# A two-helix minibinder for a DUF637 protein

The target is a DUF637 domain-containing protein from Bacillaceae.

Target sequence: MANEELGTFGGWINAVGTIISALGSTPPIIEDSVAHNEWNLIGNVLQATGNAVEADVIEHFSLTKLGNEIQAVGNVTVIIGILMILNKDDGAELVISGNWIQALGASLAFVDELQSEFNVQRVLKINGYMLQAIGNSLQAIGGIYGLRNKEHEGKYINMTGSWIQATGAIISAIT

Starting binder: MSREELLKKAEEAAEKAEERVEEGVEEIEREFGGNPEVVEAAKIIYEGVREELERAIRILRRLRR

Predicted complex (target, then binder):
Amino acid sequence: MANEELGTFGGWINAVGTIISALGSTPPIIEDSVAHNEWNLIGNVLQATGNAVEADVIEHFSLTKLGNEIQAVGNVTVIIGILMILNKDDGAELVISGNWIQALGASLAFVDELQSEFNVQRVLKINGYMLQAIGNSLQAIGGIYGLRNKEHEGKYINMTGSWIQATGAIISAIT
Amino acid sequence: MSREELLKKAEEAAEKAEERVEEGVEEIEREFGGNPEVVEAAKIIYEGVREELERAIRILRRLRR
């Protein structure tokens, strides 16, 4: 009972974090590079917290528990990369790796939910994790484009990925 | 926090995460050993995680020099 309420809270903290990151990654809203990174830092801190809570409330091993743990690790990896960028250091590769780790963590949870009996709640969970995996992958690809001197394209790929991730996180939070 | 201290803590955290990932492979086999398709998919995904963590550790070590 307390774990169910804590799990719902963790899901919404993650979703809020993804929305903050998506807003910071939307060039018409946030065009400044420092502001973009500051918003994304806050977003990833909330995501790390939410994903860690989601993992912690699952008492027994499951691919979903492990997937949430891996997502939190990915969030921390991105946080470190952002802190380096804000400190005028080379952090872009860490941000890319952290987004891939998040995508892989969401993919574990997706695989777990595919094994479950079909019902409306399971369909929503499958779609929620799938969209988060796709969204994080696009964020990683956007970062790669930035490293290859395609920053304009990379920003819009990252924006698209961020909103897909947020959509998936919201779907997960309502289930 | 100084740059050196941040990078040191980051490397230590990444190494602990890699240890956790290695433990996860054993947990997957223990918990899902009777469903080979799930075990195979999970192992492929976990290898991807391990590869990205090793890349992150290499980046951190390069930056600490």

All structures here are computed, and every effect on binding is a prediction drawn from the modelled interface rather than a measurement.

## The middle of helix 2

What happens when the binder takes the mutation V49→Y?

Result: The variant is predicted to bind more weakly than the starting binder, which remains the working design. V49 packs against the target's I70 and L104, whereas the tyrosine variant cannot be placed confidently on the target. A large ring with a polar tip may fit poorly into this hydrophobic spot.

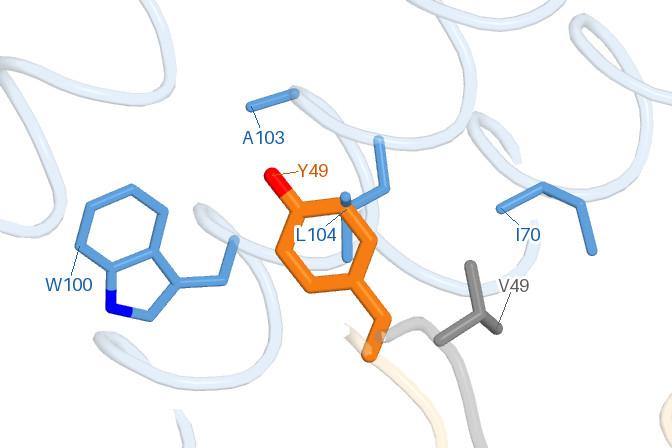
V49→Y laid onto the earlier pose, with the old side chain in gray, the new one in orange and target I70, W100, A103 and L104 in blue. Dashes in these pictures mark polar contacts in a single prediction; a bond that most other predictions lack is treated as absent in the text.

And E52→V, one turn further along?

Result: This is predicted to weaken binding. E52 hydrogen-bonds to target S97 and lies against W100 and I101. The variant has no reliable pose, but valine's shorter reach and lack of a polar group are plausible costs.

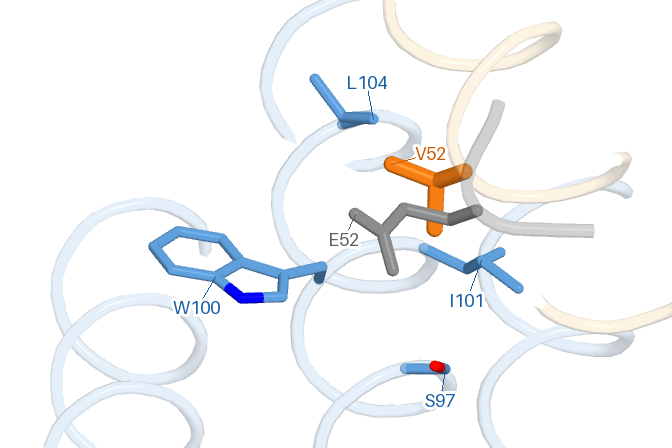
E52→V with target S97, W100, I101 and L104.

## Helix 1 and the start of helix 2

How do R3→N, R20→K and E27→Q fare together?

Result: The trio is predicted to bind more weakly. In the working design, R3 and R20 form salt bridges with target D89 and E69, and E27 rests on target F61. Asparagine removes a positive charge, lysine keeps one and glutamine removes a negative one. The variant's position is uncertain, and no single mutation can be blamed.

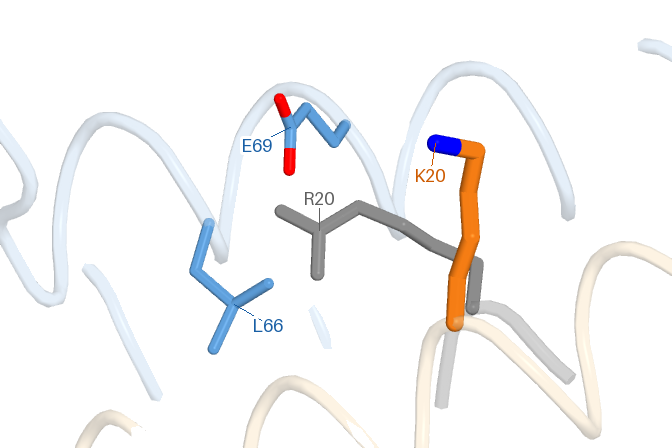
R20→K laid onto the earlier pose, near target L66 and E69.

What about E18→I, R20→K and P36→T?

Result: Binding is predicted to weaken. Neither E18 in helix 1 nor P36 in helix 2 touches the target steadily, and lysine could in principle keep R20's salt bridge to target E69. The old contacts therefore do not explain the result, and the variant yields no trustworthy new ones.

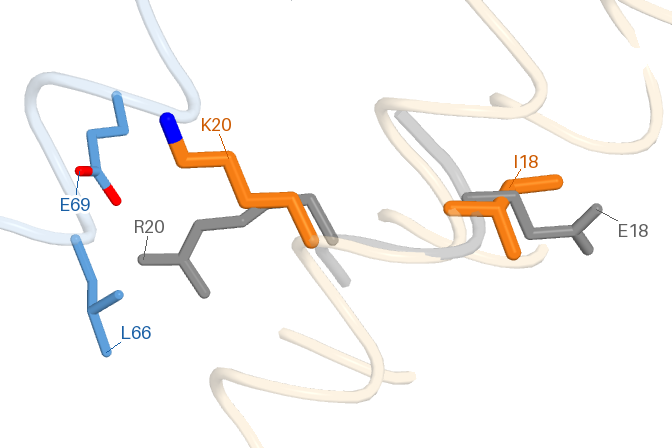
R20→K and E18→I, with target L66 and E69.

What does A10→K do?

Result: It is predicted to weaken binding. The small methyl group of A10 sits against target I80, and with lysine the model finds no convincing arrangement. A long, charged side chain probably suits this close hydrophobic approach poorly.

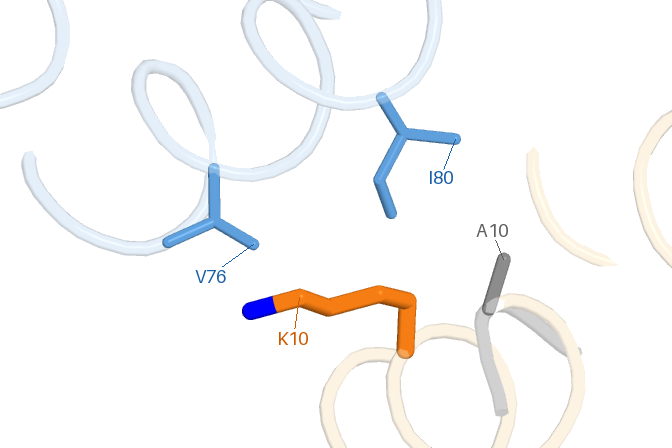
A10→K beside target V76 and I80.

What follows from R3→E, near the binder's N-terminus?

Result: The variant is predicted to bind more weakly. R3 both packs against target D89 and pairs with its negative charge. Glutamate would set one acid opposite another, a likely cause, although the variant's pose is too uncertain to show it.

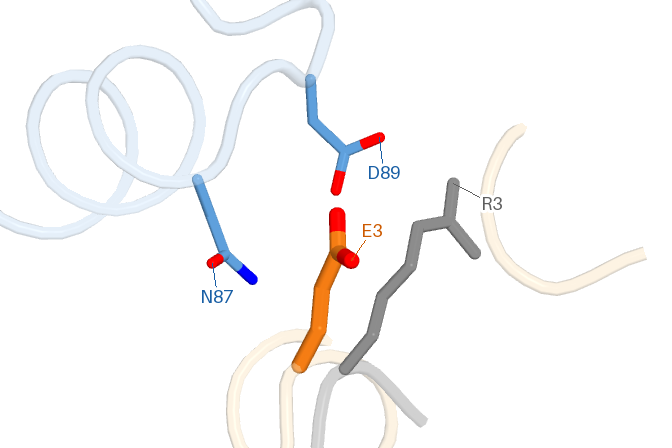
R3→E laid onto the earlier pose, with target N87 and D89.

## Position 20 and the hairpin end

How does the binder respond to R20→H, E27→R and I45→V?

Result: Together they are predicted to weaken binding, and no dependable pose emerges. Histidine is usually uncharged, so it is a poor substitute in R20's salt bridge to target E69. Arginine reverses the charge beside target F61, and valine trims a carbon from I45, which packs against target L104, S107 and L108. Any of these could contribute.

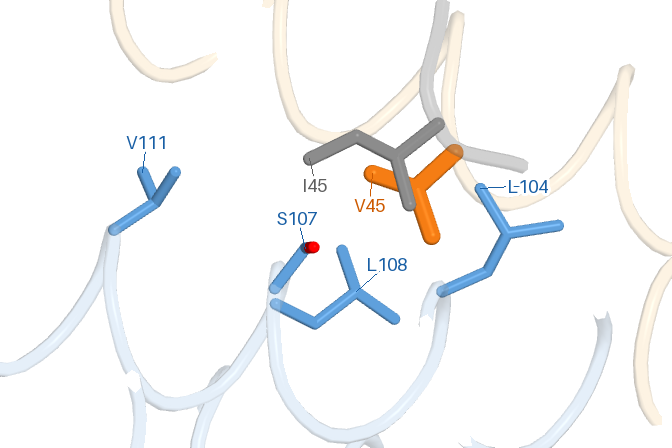
I45→V laid onto the earlier pose, among target L104, S107, L108 and V111.

What comes of R20→V, F32→Y and A42→N?

Result: This variant is predicted to bind more weakly. Valine cannot form the salt bridge to target E69. F32, at the end of helix 1, packs against target F61 and L63, and A42 in helix 2 also meets that leucine. Both replacements bring polar groups to a nonpolar patch, but with three mutations and an unresolved pose the cause stays open.

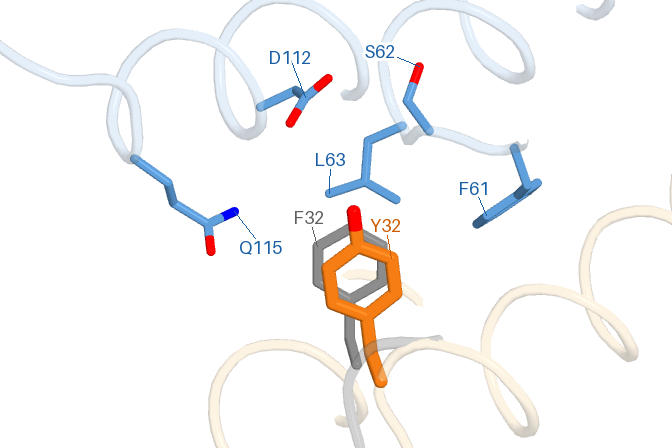
F32→Y with target F61, S62, L63, D112 and Q115.

And if the mutations are R20→Y, F32→L and I45→Y?

Result: The design is predicted to bind more weakly, and its placement is unclear. Position 20 loses the charge that pairs with target E69, and position 32 loses the ring that meets target F61 and L63. Tyrosine at 45 may be too bulky for isoleucine's place against target L104, S107 and L108. These effects cannot be separated.

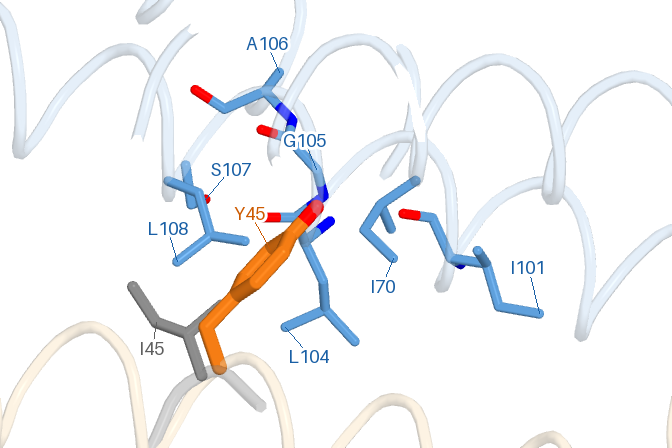
I45→Y laid onto the earlier pose, with nearby target residues including I70, L104, S107 and L108.

## Helix 2 and the binder's termini

What is the effect of L7→F, V49→H and A56→Q?

Result: The combination is predicted to weaken binding. Binder L7 packs against target M84, V49 meets target I70 and L104, and A56 only grazes target L94. All three replacements are larger and two are polar, so crowding or poorly buried polar groups are possible. No reliable model of the complex is available to check this.

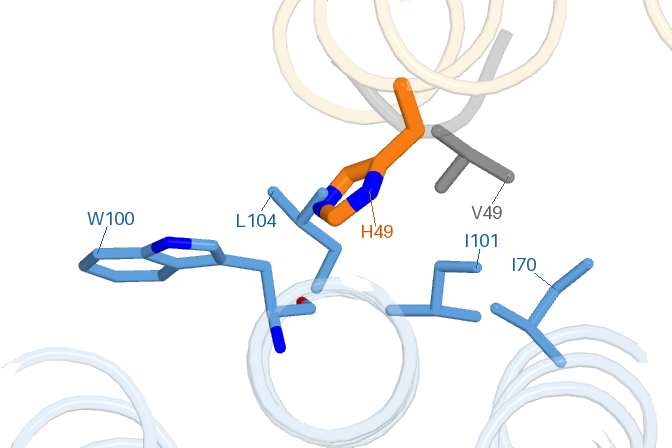
V49→H laid onto the earlier pose, with target I70, W100, I101 and L104.

How do L53→W, I59→M and L60→V perform in the second half of helix 2?

Result: They are predicted to weaken binding. L53 lies against target I101, I59 against target E93 and L94, and L60 against L94 as well. The replacements are all hydrophobic, yet the variant settles into no clear pose. Shape may matter here as well as hydrophobicity, though the responsible position is unknown.

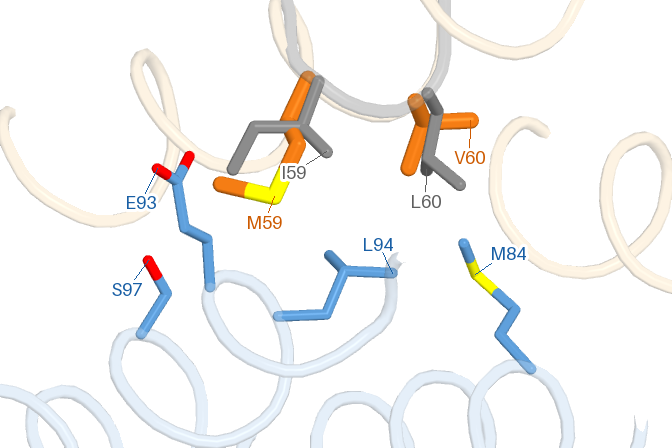
I59→M and L60→V with target M84, E93, L94 and S97.

What does L7→F do alone?

Result: By itself, it is predicted to weaken binding. Leucine packs against target M84, while the phenylalanine variant has no well-defined position. Aromatic rings often pair well with methionine, so the difficulty may be the ring's size and rigidity at this site.

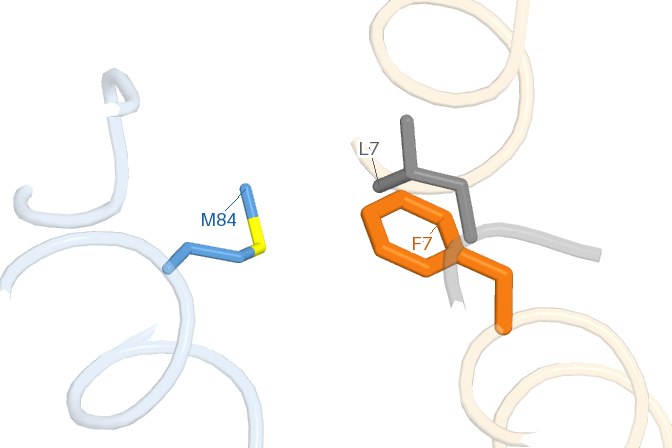
L7→F next to target M84.

What about R3→H?

Result: The variant is predicted to bind more weakly, with its contacts left uncertain. Histidine is shorter than arginine and mostly neutral, so it is unlikely to keep the salt bridge to target D89. All three replacements of R3 appear in variants predicted to be weaker, which suggests that a long, positive side chain is useful here.

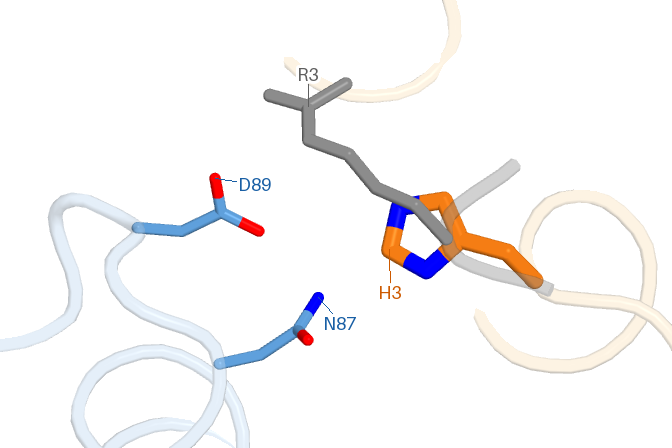
R3→H with target N87 and D89.

## Along helix 1

What happens with E27→M?

Result: This mutation is predicted to weaken binding. E27 packs against target F61, and methionine might seem a natural partner for that ring. The variant cannot be positioned with confidence, however, and the known contact does not explain the preference for glutamate.

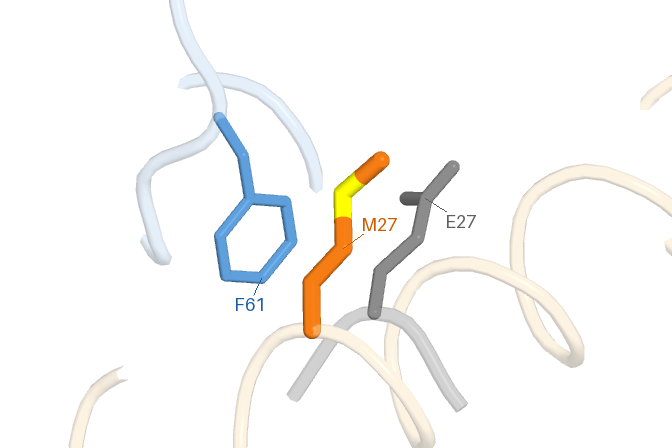
E27→M beside target F61.

How does L6→K fare?

Result: The lysine variant is predicted to bind more weakly, so the working design is still the starting sequence. Binder L6 makes a leucine-to-leucine contact with target L83. Putting a charge there probably spoils this packing, though the variant offers no firm pose to inspect.

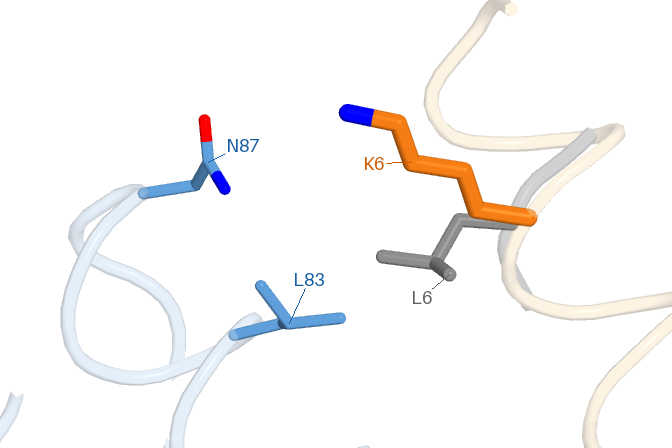
L6→K with target L83 and N87.

What do E12→R, A14→N and R20→K do together?

Result: The variant is predicted to bind much more tightly, and it becomes the working design with all three mutations. A14 had no steady contact, whereas N14 hydrogen-bonds to target T77. K20 keeps the salt bridge to target E69 and also packs against that residue. Position 12 makes no steady contact as either glutamate or arginine.

Contacts shift elsewhere too. Binder R3 gains packing against target M84, and binder Y46 against target L63. Binder E52 trades target I101 for L104, and binder E31 leaves target F61.

The new hydrogen bond is an appealing explanation, since it gives a polar partner to a threonine on a largely hydrophobic face. None of the three mutations is tested alone, however. R20→K also appears in two variants predicted to be weaker, so it does not guarantee a gain.

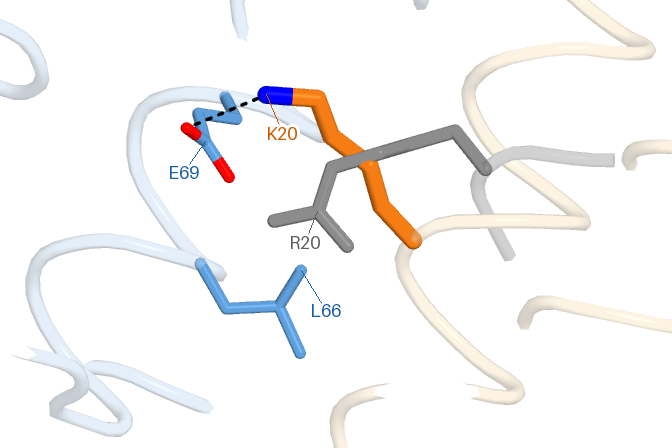
R20→K with target L66 and E69.

What does A10→G do in this background?

Result: It is predicted to strengthen binding further, and the working design takes it on. Alanine packs against target I80, while glycine only brushes it. Less contact does not itself explain the gain, and glycine usually costs helix stability. One possibility is that removing the methyl group lets helix 1 settle more comfortably over I80, which would also fit the predicted loss with lysine.

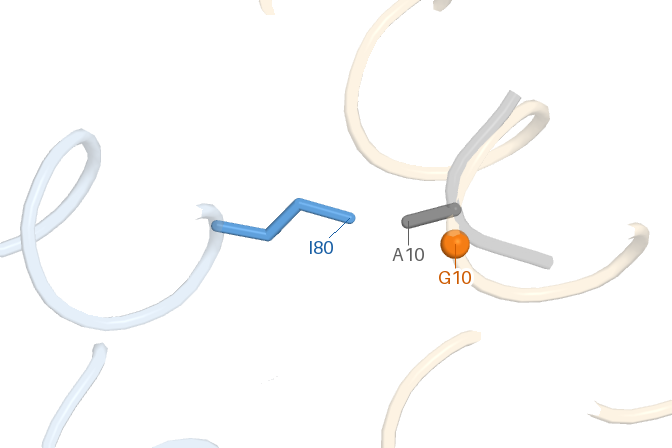
A10→G beside target I80.

## The interface as a whole

The best design overall carries A10→G, E12→R, A14→N and R20→K. It is predicted to bind much more tightly than the starting binder, and its interface is modelled with confidence.

Final binder: MSREELLKKGERANEKAEEKVEEGVEEIEREFGGNPEVVEAAKIIYEGVREELERAIRILRRLRR

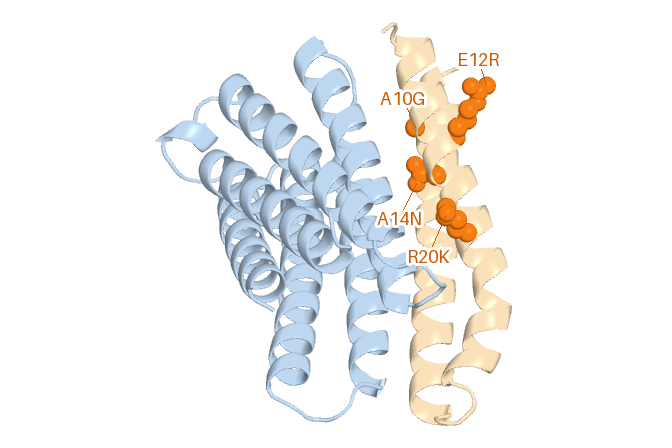
The final complex, with the target in pale blue, the binder in pale orange and side chains that differ from the start as orange spheres.

What does this target want from a binder?

The predictions favor two helices laid across a mostly hydrophobic, helical surface. On binder helix 2, I45, Y46, V49 and L53 cover target residues including L66, I70, I101, L104, L108 and V111, while binder E52 lies against target W100 and L104. Binder I59, L60 and L63 gather around target L94. On helix 1, leucines at 6 and 7 meet target I80, L83 and M84, and A17 meets target V73. Near the hairpin turn, binder E27 rests on target F61, and binder F32 on target L63 and Q115.

Around this core, the models favor positive side chains opposite the target's acids: binder R3 with D89, K20 with E69 and R62 with E93, the last never varied. They also favor glycine at binder position 10, facing target I80. Asparagine at 14 supplies a hydrogen bond to target T77, though its predicted benefit is seen only alongside R12 and K20.

The single mutations, all made in the starting binder, argue against aromatic rings at positions 7 and 49, lysine at 6 or 10, and glutamate or histidine at 3. They also argue against swapping E27 for methionine or E52 for valine. Even on this nonpolar surface, the predictions favor side chains that fit closely and keep their polar partners over ones that are simply larger or more hydrophobic.